Q: The target is an N-acetyltransferase domain-containing protein from Burkholderiaceae.

Target sequence: MHVVVFRDRCARVIRIVFDDAQAVAVAYRDDEAVGELSVDDSARAPLLVRLYVEPAYRRSGIAHTLLAHVSRVLGEPIRIDAHTHARPDSPAWTTLCRCLAHEGLVVVD

Starting minibinder sequence: DLGGRLISNHIYQYTKGILRVFFVFVSGEVEFVEQFPAKEEDLVKIYRQYLEKYKDKVVPPNN

In silico complex, binder last:
């Protein structure tokens, strides 16, 4: 069990709880789940399965922190299958992936 | 002592009953501050206590 606490860009205090046995991280505000990241680490380097952040909490750094926290805990970049997770009309998603890849926290395949 | 640096965020990392506190400064620098035993249920409370303790050095995050 690994927890990170930080302020998002709207100054809300966010708690991310990563259960490495389940390979799932959940972001909370005031005990309300506002985001989730799951990876598949069963075979080799962790592969992104699901990333979701509630619309009211988007563009505040929560998705970046979810991915960064899990990557740092696992000690490996998270692999993102570009075909499976393509969001062609989302410049925010493209920017997020590029920034995290530059930081060595994800690899887009 | 922060040496005149302003804090843009606090980052807490918690594993196996030990809380590690980091400051992120406006420059982007990250500094380990301290660690101590803590309960998971108290992490947000302790985080808010640190925000109050350093309120004169903390800037709001940009939206």
């Amino acid at each position: 069990m690994h927890v990170v606490v930080f302020r998002d860009r709207c100054a809300r205090v966010i708690r991310i709880v990563f259960d490495d046995a389940q390979a799932v991280a959940v972001a909370y505000r005031d005990d309300e789940a506002v985001g989730e990241l799951s990876v598949d680490d069963s075979a080799r380097a962790p592969l992104l399965v699901r990333l979701y952040v509630e619309p009211a909490y988007r563009r505040s750094g929560i998705a970046h922190t979810l991915l960064a926290h899990v990557s740092r805990v696992l000690g490996e970049p998270i692999r993102i299958d570009a075909h499976t997770h393509a969001r062609p009309d989302s410049p925010a998603w493209t920017t997020l992936c590029r920034c995290l890849a530059h930081e060595g926290l994800v690899v887009v395949d | 002592d922060l040496g005149g640096r302003l804090i843009s965020n606090h980052i807490y990392q918690y594993t196996k009953g030990i809380l590690r506190v980091f400051f992120v400064f406006v420059s982007g620098e990250v500094e380990f501050v301290e660690q101590f035993p803590a309960k998971e249920e108290d992490l947000v409370k302790i985080y808010r206590q640190y925000l109050e303790k350093y309120k004169d050095k903390v800037v709001p995050p940009n939206n």

A: All structures and binding effects here are computed, and only experiments could confirm them.

Q: What does the binder double mutation H10->Y/Y47->F do?

A: Predicted affinity decreases. In the binder's helix, Y47 lies against target V5, F6, R7 and V13 and hydrogen bonds to the R7 backbone, while H10, in the binder's first strand, only grazes the target. The variant has no reliable modelled placement. Phenylalanine lacks the hydroxyl for that hydrogen bond, a plausible cause, although H10->Y may contribute. The starting design remains the incumbent, the best so far.

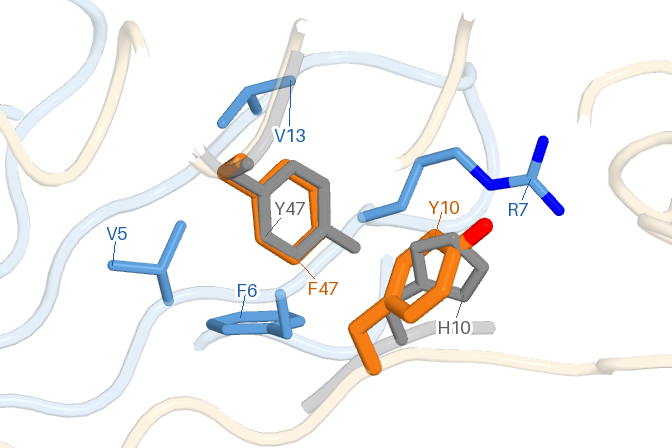
Binder H10->Y/Y47->F with target V5, F6, R7 and V13, showing old side chains in gray, new ones in orange and target residues in blue. In every panel, a dashed line is a polar contact in that particular model; the text counts only contacts that most of the models share.

Q: What about N63->Q, at the binder's C-terminus?

A: Predicted binding is unchanged. Neither asparagine nor the longer glutamine keeps a lasting contact with the target from this loop position, so the extra length presumably has nothing to act on. The incumbent keeps N63.

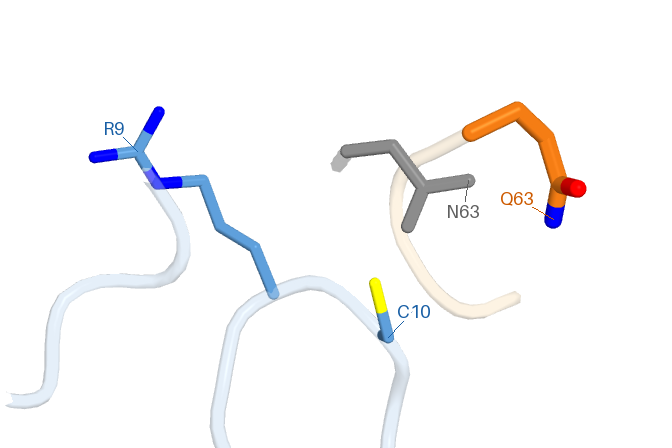
Binder N63->Q, with target R9 and C10.

Q: How does Y14->Q in the binder's first strand fare?

A: It is predicted to be harmful. Y14 pairs its backbone with that of target V3 and rests against the same valine. With glutamine, the binder's position becomes uncertain. Glutamine can make the same backbone hydrogen bond in principle, so the likely trouble is its polar side chain, a poor partner for valine.

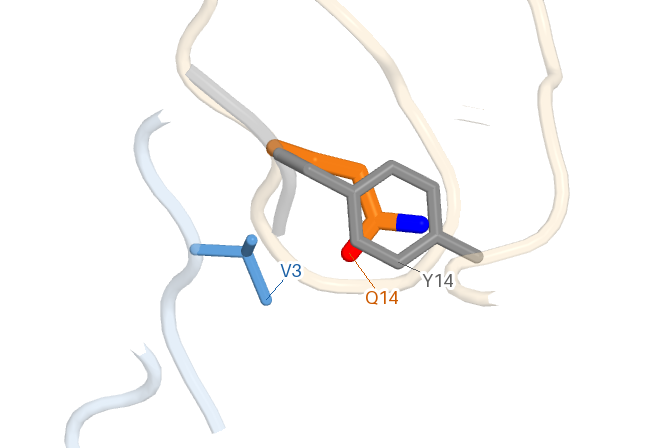
Binder Y14->Q beside target V3.

Q: And L43->E in the binder's helix?

A: Predicted binding is reduced. L43 also makes a nonpolar contact with target V3, and the glutamate variant has no dependable bound arrangement. Placing a carboxylate against valine would strip away water without supplying a polar partner, which may explain the result. Leucine stays.

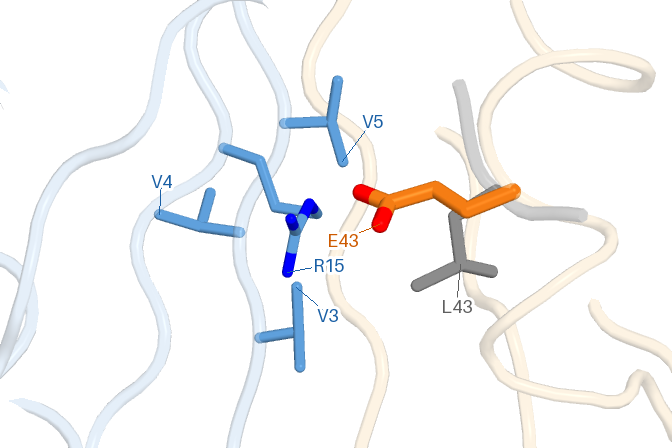
Binder L43->E, with the variant laid onto the incumbent's pose, near target V3, V4, V5 and R15.

Q: What happens with Y47->L alone?

A: The predicted effect is negative. Binder Y47 spans target V5, F6, R7 and V13, and with leucine there the complex is no longer modelled with confidence. Leucine is hydrophobic but shorter, and it cannot hydrogen bond to the target R7 backbone through its side chain. This suggests that the site needs tyrosine's ring, its hydroxyl or both.

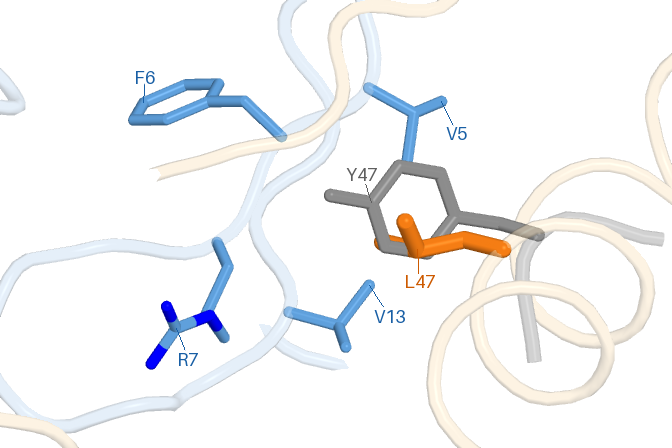
Binder Y47->L among target V5, F6, R7 and V13.

Q: How does T15->Q/P61->Y compare with the incumbent?

A: Predicted affinity decreases. T15, in the binder's strand, touches and hydrogen bonds to target H2, while P61, in the binder's terminal loop, sits against target A11. The variant's placement is too uncertain to read new contacts. Glutamine may be too long for the hydrogen bond, or losing proline may loosen the loop, but the effects cannot be separated.

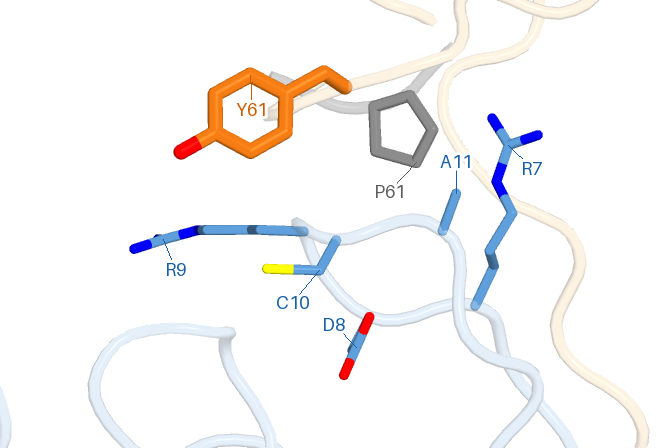
Binder P61->Y, with target R7, D8, R9, C10 and A11.

Q: What does I11->V do in the binder's strand?

A: It is predicted to be harmless, with no gain either. Isoleucine only brushes target V4 and V5, and valine brushes those and F6. With such light contact, removing a methyl group apparently matters little. I11 is retained.

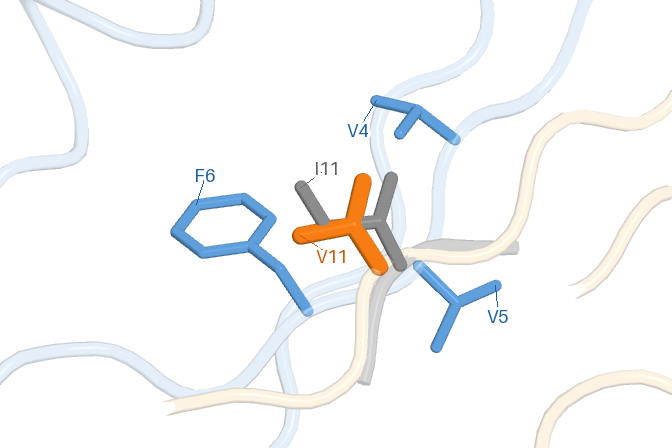
Binder I11->V near target V4, V5 and F6.

Q: What about R48->F/L51->W, both in the binder's helix?

A: Predicted binding is reduced. R48 makes faint contact with target V13 and D30, and L51 leans on target R7. The aromatic pair leaves the binder without a well-defined position. Phenylalanine removes a positive charge near an aspartate, and tryptophan may crowd the target arginine; either could be responsible.

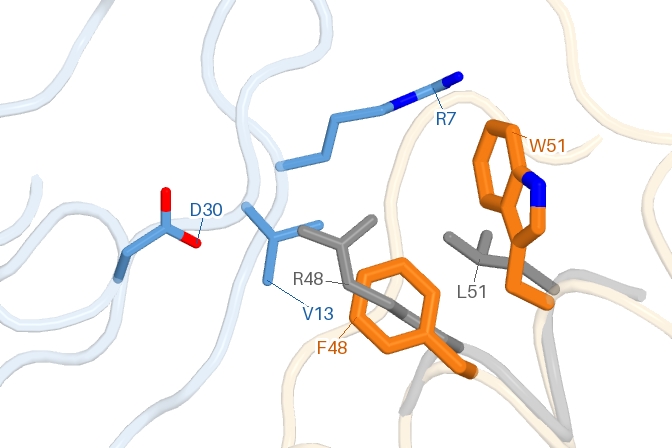
Binder R48->F/L51->W, with target R7, V13 and D30.

Q: How does Q13->E in the binder's strand fare?

A: Predicted affinity increases, and this variant becomes the incumbent. Glutamine and glutamate both make only glancing contact with target V3 and V4. The mutation adds a negative charge with little change in shape, and the contacts do not explain the gain.

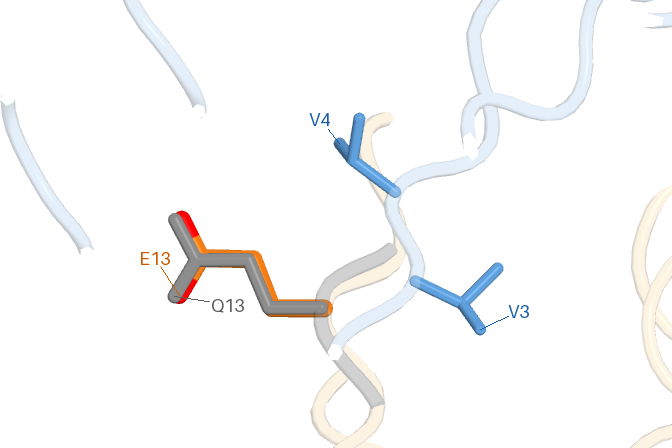
Binder Q13->E beside target V3 and V4.

Q: With E13 in place, what does N62->D do?

A: The predicted effect is negative. This binder loop residue only skims target R9, whether as asparagine or aspartate, so the new charge gains no salt bridge. Meanwhile, binder V59 loses its backbone hydrogen bond to target R7. The mutation may shift the loop and so cost a contact nearby. N62 stays.

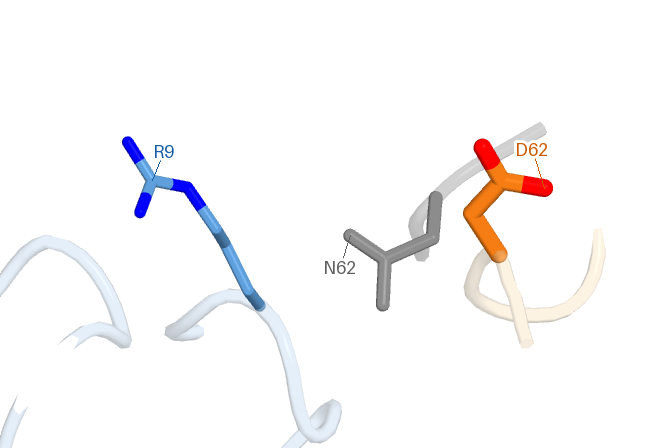
Binder N62->D near target R9.

Q: And Y47->M/V59->W?

A: Predicted affinity decreases sharply. Both original binder residues hydrogen bond with target R7, and Y47 also covers target V5, F6 and V13. No trustworthy bound structure emerges for the variant. Losing the tyrosine is a likely cause, given Y47->L, but the bulky tryptophan in the loop could add to the damage.

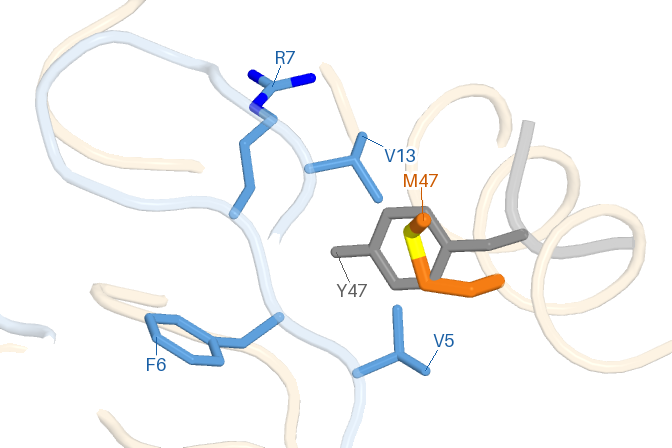
Binder Y47->M among target V5, F6, R7 and V13.

Q: What comes of H10->I/E13->L in the binder's strand?

A: Predicted binding is improved, and both mutations pass into the new incumbent. L13 settles against target V4, which E13 only grazes. I10, like the histidine, has just marginal contact with target V5, F6 and R7. The leucine-valine contact is an appealing explanation, but isoleucine also favors strand structure, so neither mutation can take the credit alone.

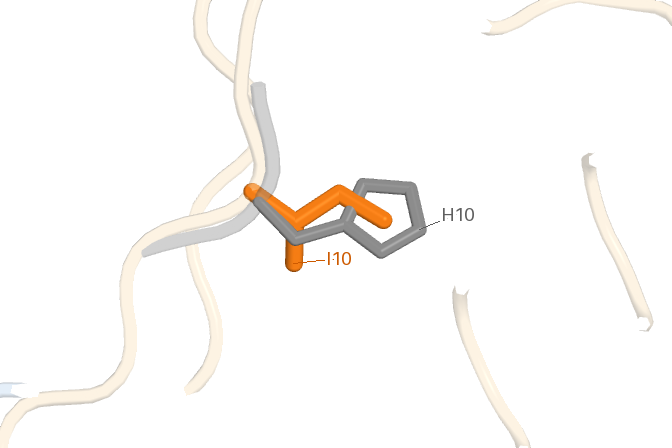
Binder H10->I, with no target residue close enough to be drawn.

Q: What does I11->V do between these new neighbors?

A: Predicted binding is again unchanged. Either binder side chain lightly touches target V4, V5 and F6. Both are nonpolar, beta-branched residues suited to a strand, which probably makes them interchangeable here. The incumbent keeps isoleucine.

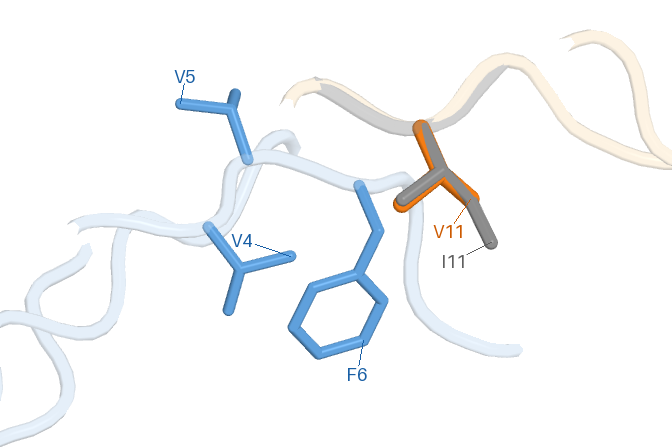
Binder I11->V, with target V4, V5 and F6.

Q: How about L51->F/P60->S?

A: The pair is predicted to be harmful. In the binder's helix, F51 preserves leucine's contact with target R7. In its loop, S60 gives up proline's slight contact with that arginine, and the backbone hydrogen bond from binder V59 to it disappears too. A more flexible loop would fit these losses, though the larger ring might also displace the loop.

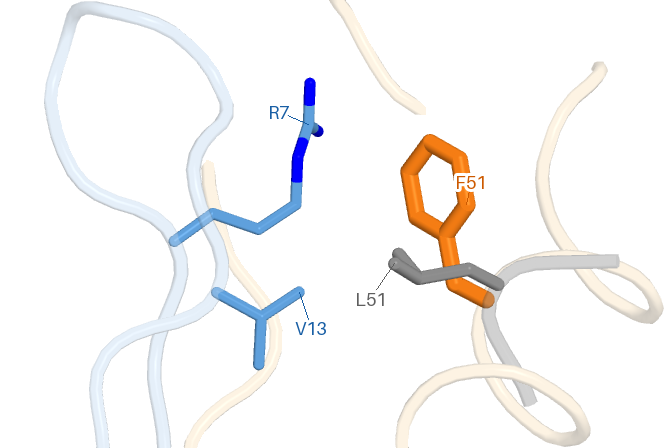
Binder L51->F beside target R7 and V13.

Q: What happens with N9->Y in the binder's strand?

A: Predicted binding is greatly reduced. N9 nestles against target R7 and hydrogen bonds to its backbone, whereas the tyrosine variant cannot be placed reliably. A short amide is well suited to reaching a nearby backbone. Tyrosine carries its polar group much farther out, so it probably both misses the bond and crowds the site.

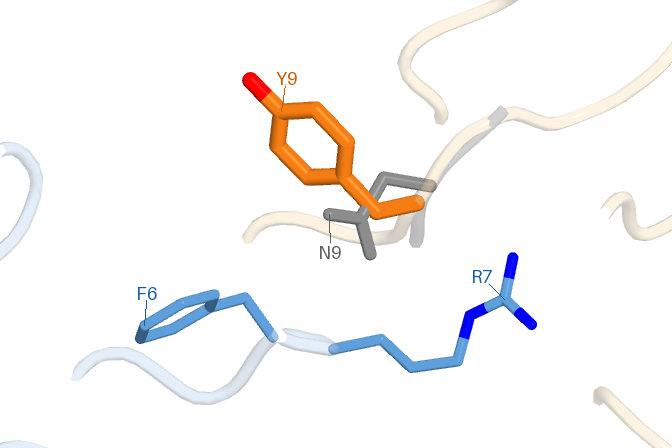
Binder N9->Y, with the variant laid onto the incumbent's pose, near target F6 and R7.

Q: And Y14->I?

A: The predicted effect is strongly negative. Binder Y14 offers backbone pairing and close contact with target V3, and with isoleucine the bound arrangement becomes uncertain. Being hydrophobic is evidently not enough at this position. Isoleucine is short and branches next to the backbone, so it may lack the reach or shape to cover the valine.

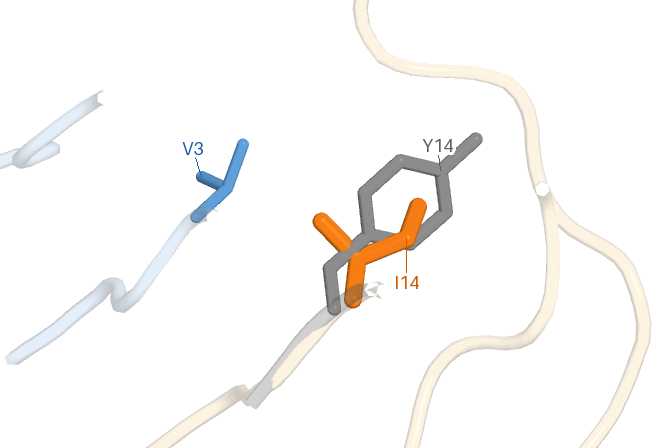
Binder Y14->I beside target V3.

Q: What does Y12->F do in the same strand?

A: Predicted affinity increases greatly, making this variant the incumbent. Binder F12 keeps what tyrosine has: a backbone hydrogen bond with target V5 and close packing against it. Those contacts do not account for the gain. One possibility is that the hydroxyl sits in nonpolar surroundings without a good partner, so removing it makes the ring easier to bury.

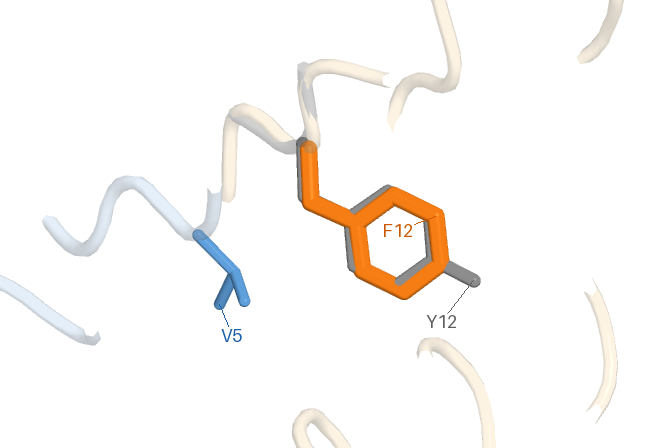
Binder Y12->F beside target V5.

Q: How does V59->E in the binder's loop fare?

A: The predicted effect is neutral. Glutamate keeps the hydrogen bond to target R7, as is reasonable for a bond made by the binder's backbone. Binder S8 loses its backbone hydrogen bond to that arginine and binder P61 no longer rests on it, yet there is no clear net cost. V59 stays.

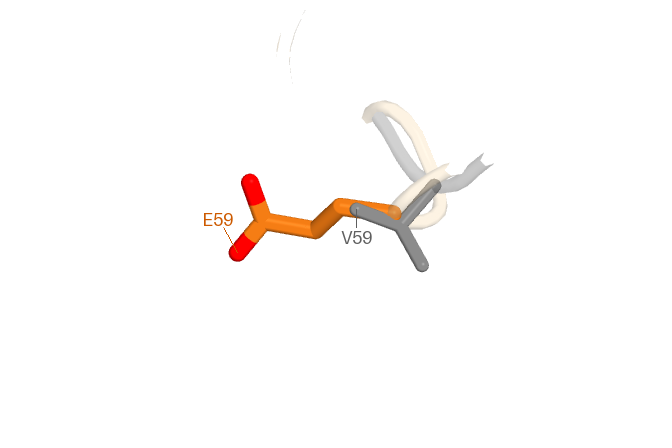
Binder V59->E, with no target residue close enough to be drawn.

Q: What about Y14->M?

A: It is predicted to be harmless, though it does not displace the incumbent. Methionine preserves both the backbone pairing and the packing with target V3. Elsewhere, binder E40 gains a salt bridge with target R15, and binder L43 gains contact with target V5. Alongside the glutamine and isoleucine variants, this suggests that position 14 needs a largely nonpolar side chain with reach, which need not be aromatic.

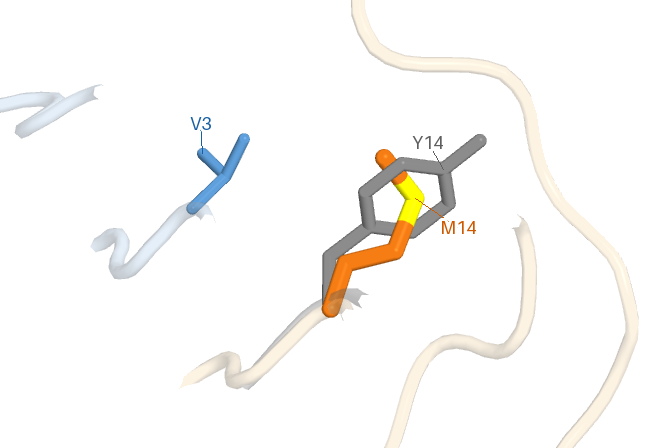
Binder Y14->M beside target V3.

Q: Which design is best overall?

A: It is the incumbent carrying H10->I/Y12->F/Q13->L relative to the start. Its predicted binding is greatly improved over the starting design, and its interface is modelled with confidence.

Its sequence is: DLGGRLISNIIFLYTKGILRVFFVFVSGEVEFVEQFPAKEEDLVKIYRQYLEKYKDKVVPPNN

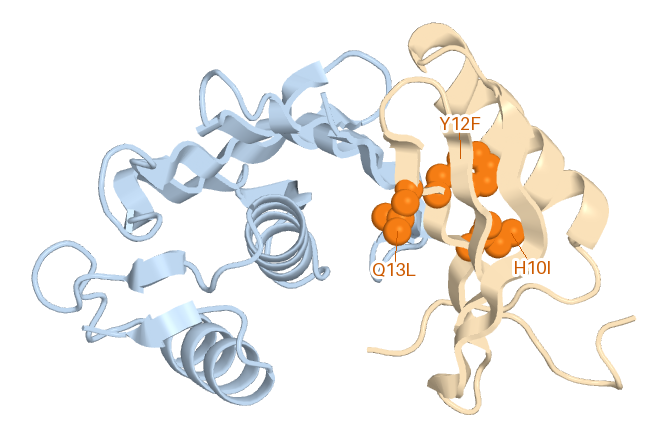
The whole final complex, with the target in pale blue, the binder in pale orange and the side chains that differ from the start as orange spheres.

Q: What does this target want from a binder?

A: The predictions favor a binder strand that pairs with the target strand running from H2 to R7 and covers its nonpolar side chains. Binder F12 and Y14 make backbone hydrogen bonds with target V5 and V3. Phenylalanine is much preferred to tyrosine at position 12, while position 14 accepts tyrosine or methionine. Binder I11 meets target F6, with valine tolerated in its place, and binder L13 meets target V4, although its benefit is seen only together with I10. Small polar residues flank this stretch, with binder N9 bonding to the target R7 backbone and binder T15 to target H2.

From the binder's helix, the predictions favor tyrosine at position 47, where it combines broad packing with a hydrogen bond, and nonpolar L43 over target V3. In the best design, binder R48 forms a salt bridge with target D30, while binder L51 and the loop residues V59 and P61 gather around target R7.

The predictions argue against replacing binder Y47, putting a negative charge at position 43, using glutamine or isoleucine at 14, or placing a large ring at 9. The terminal loop also calls for care: V59->E and N63->Q are tolerated, but N62->D and the paired mutations that remove either proline reduce predicted binding.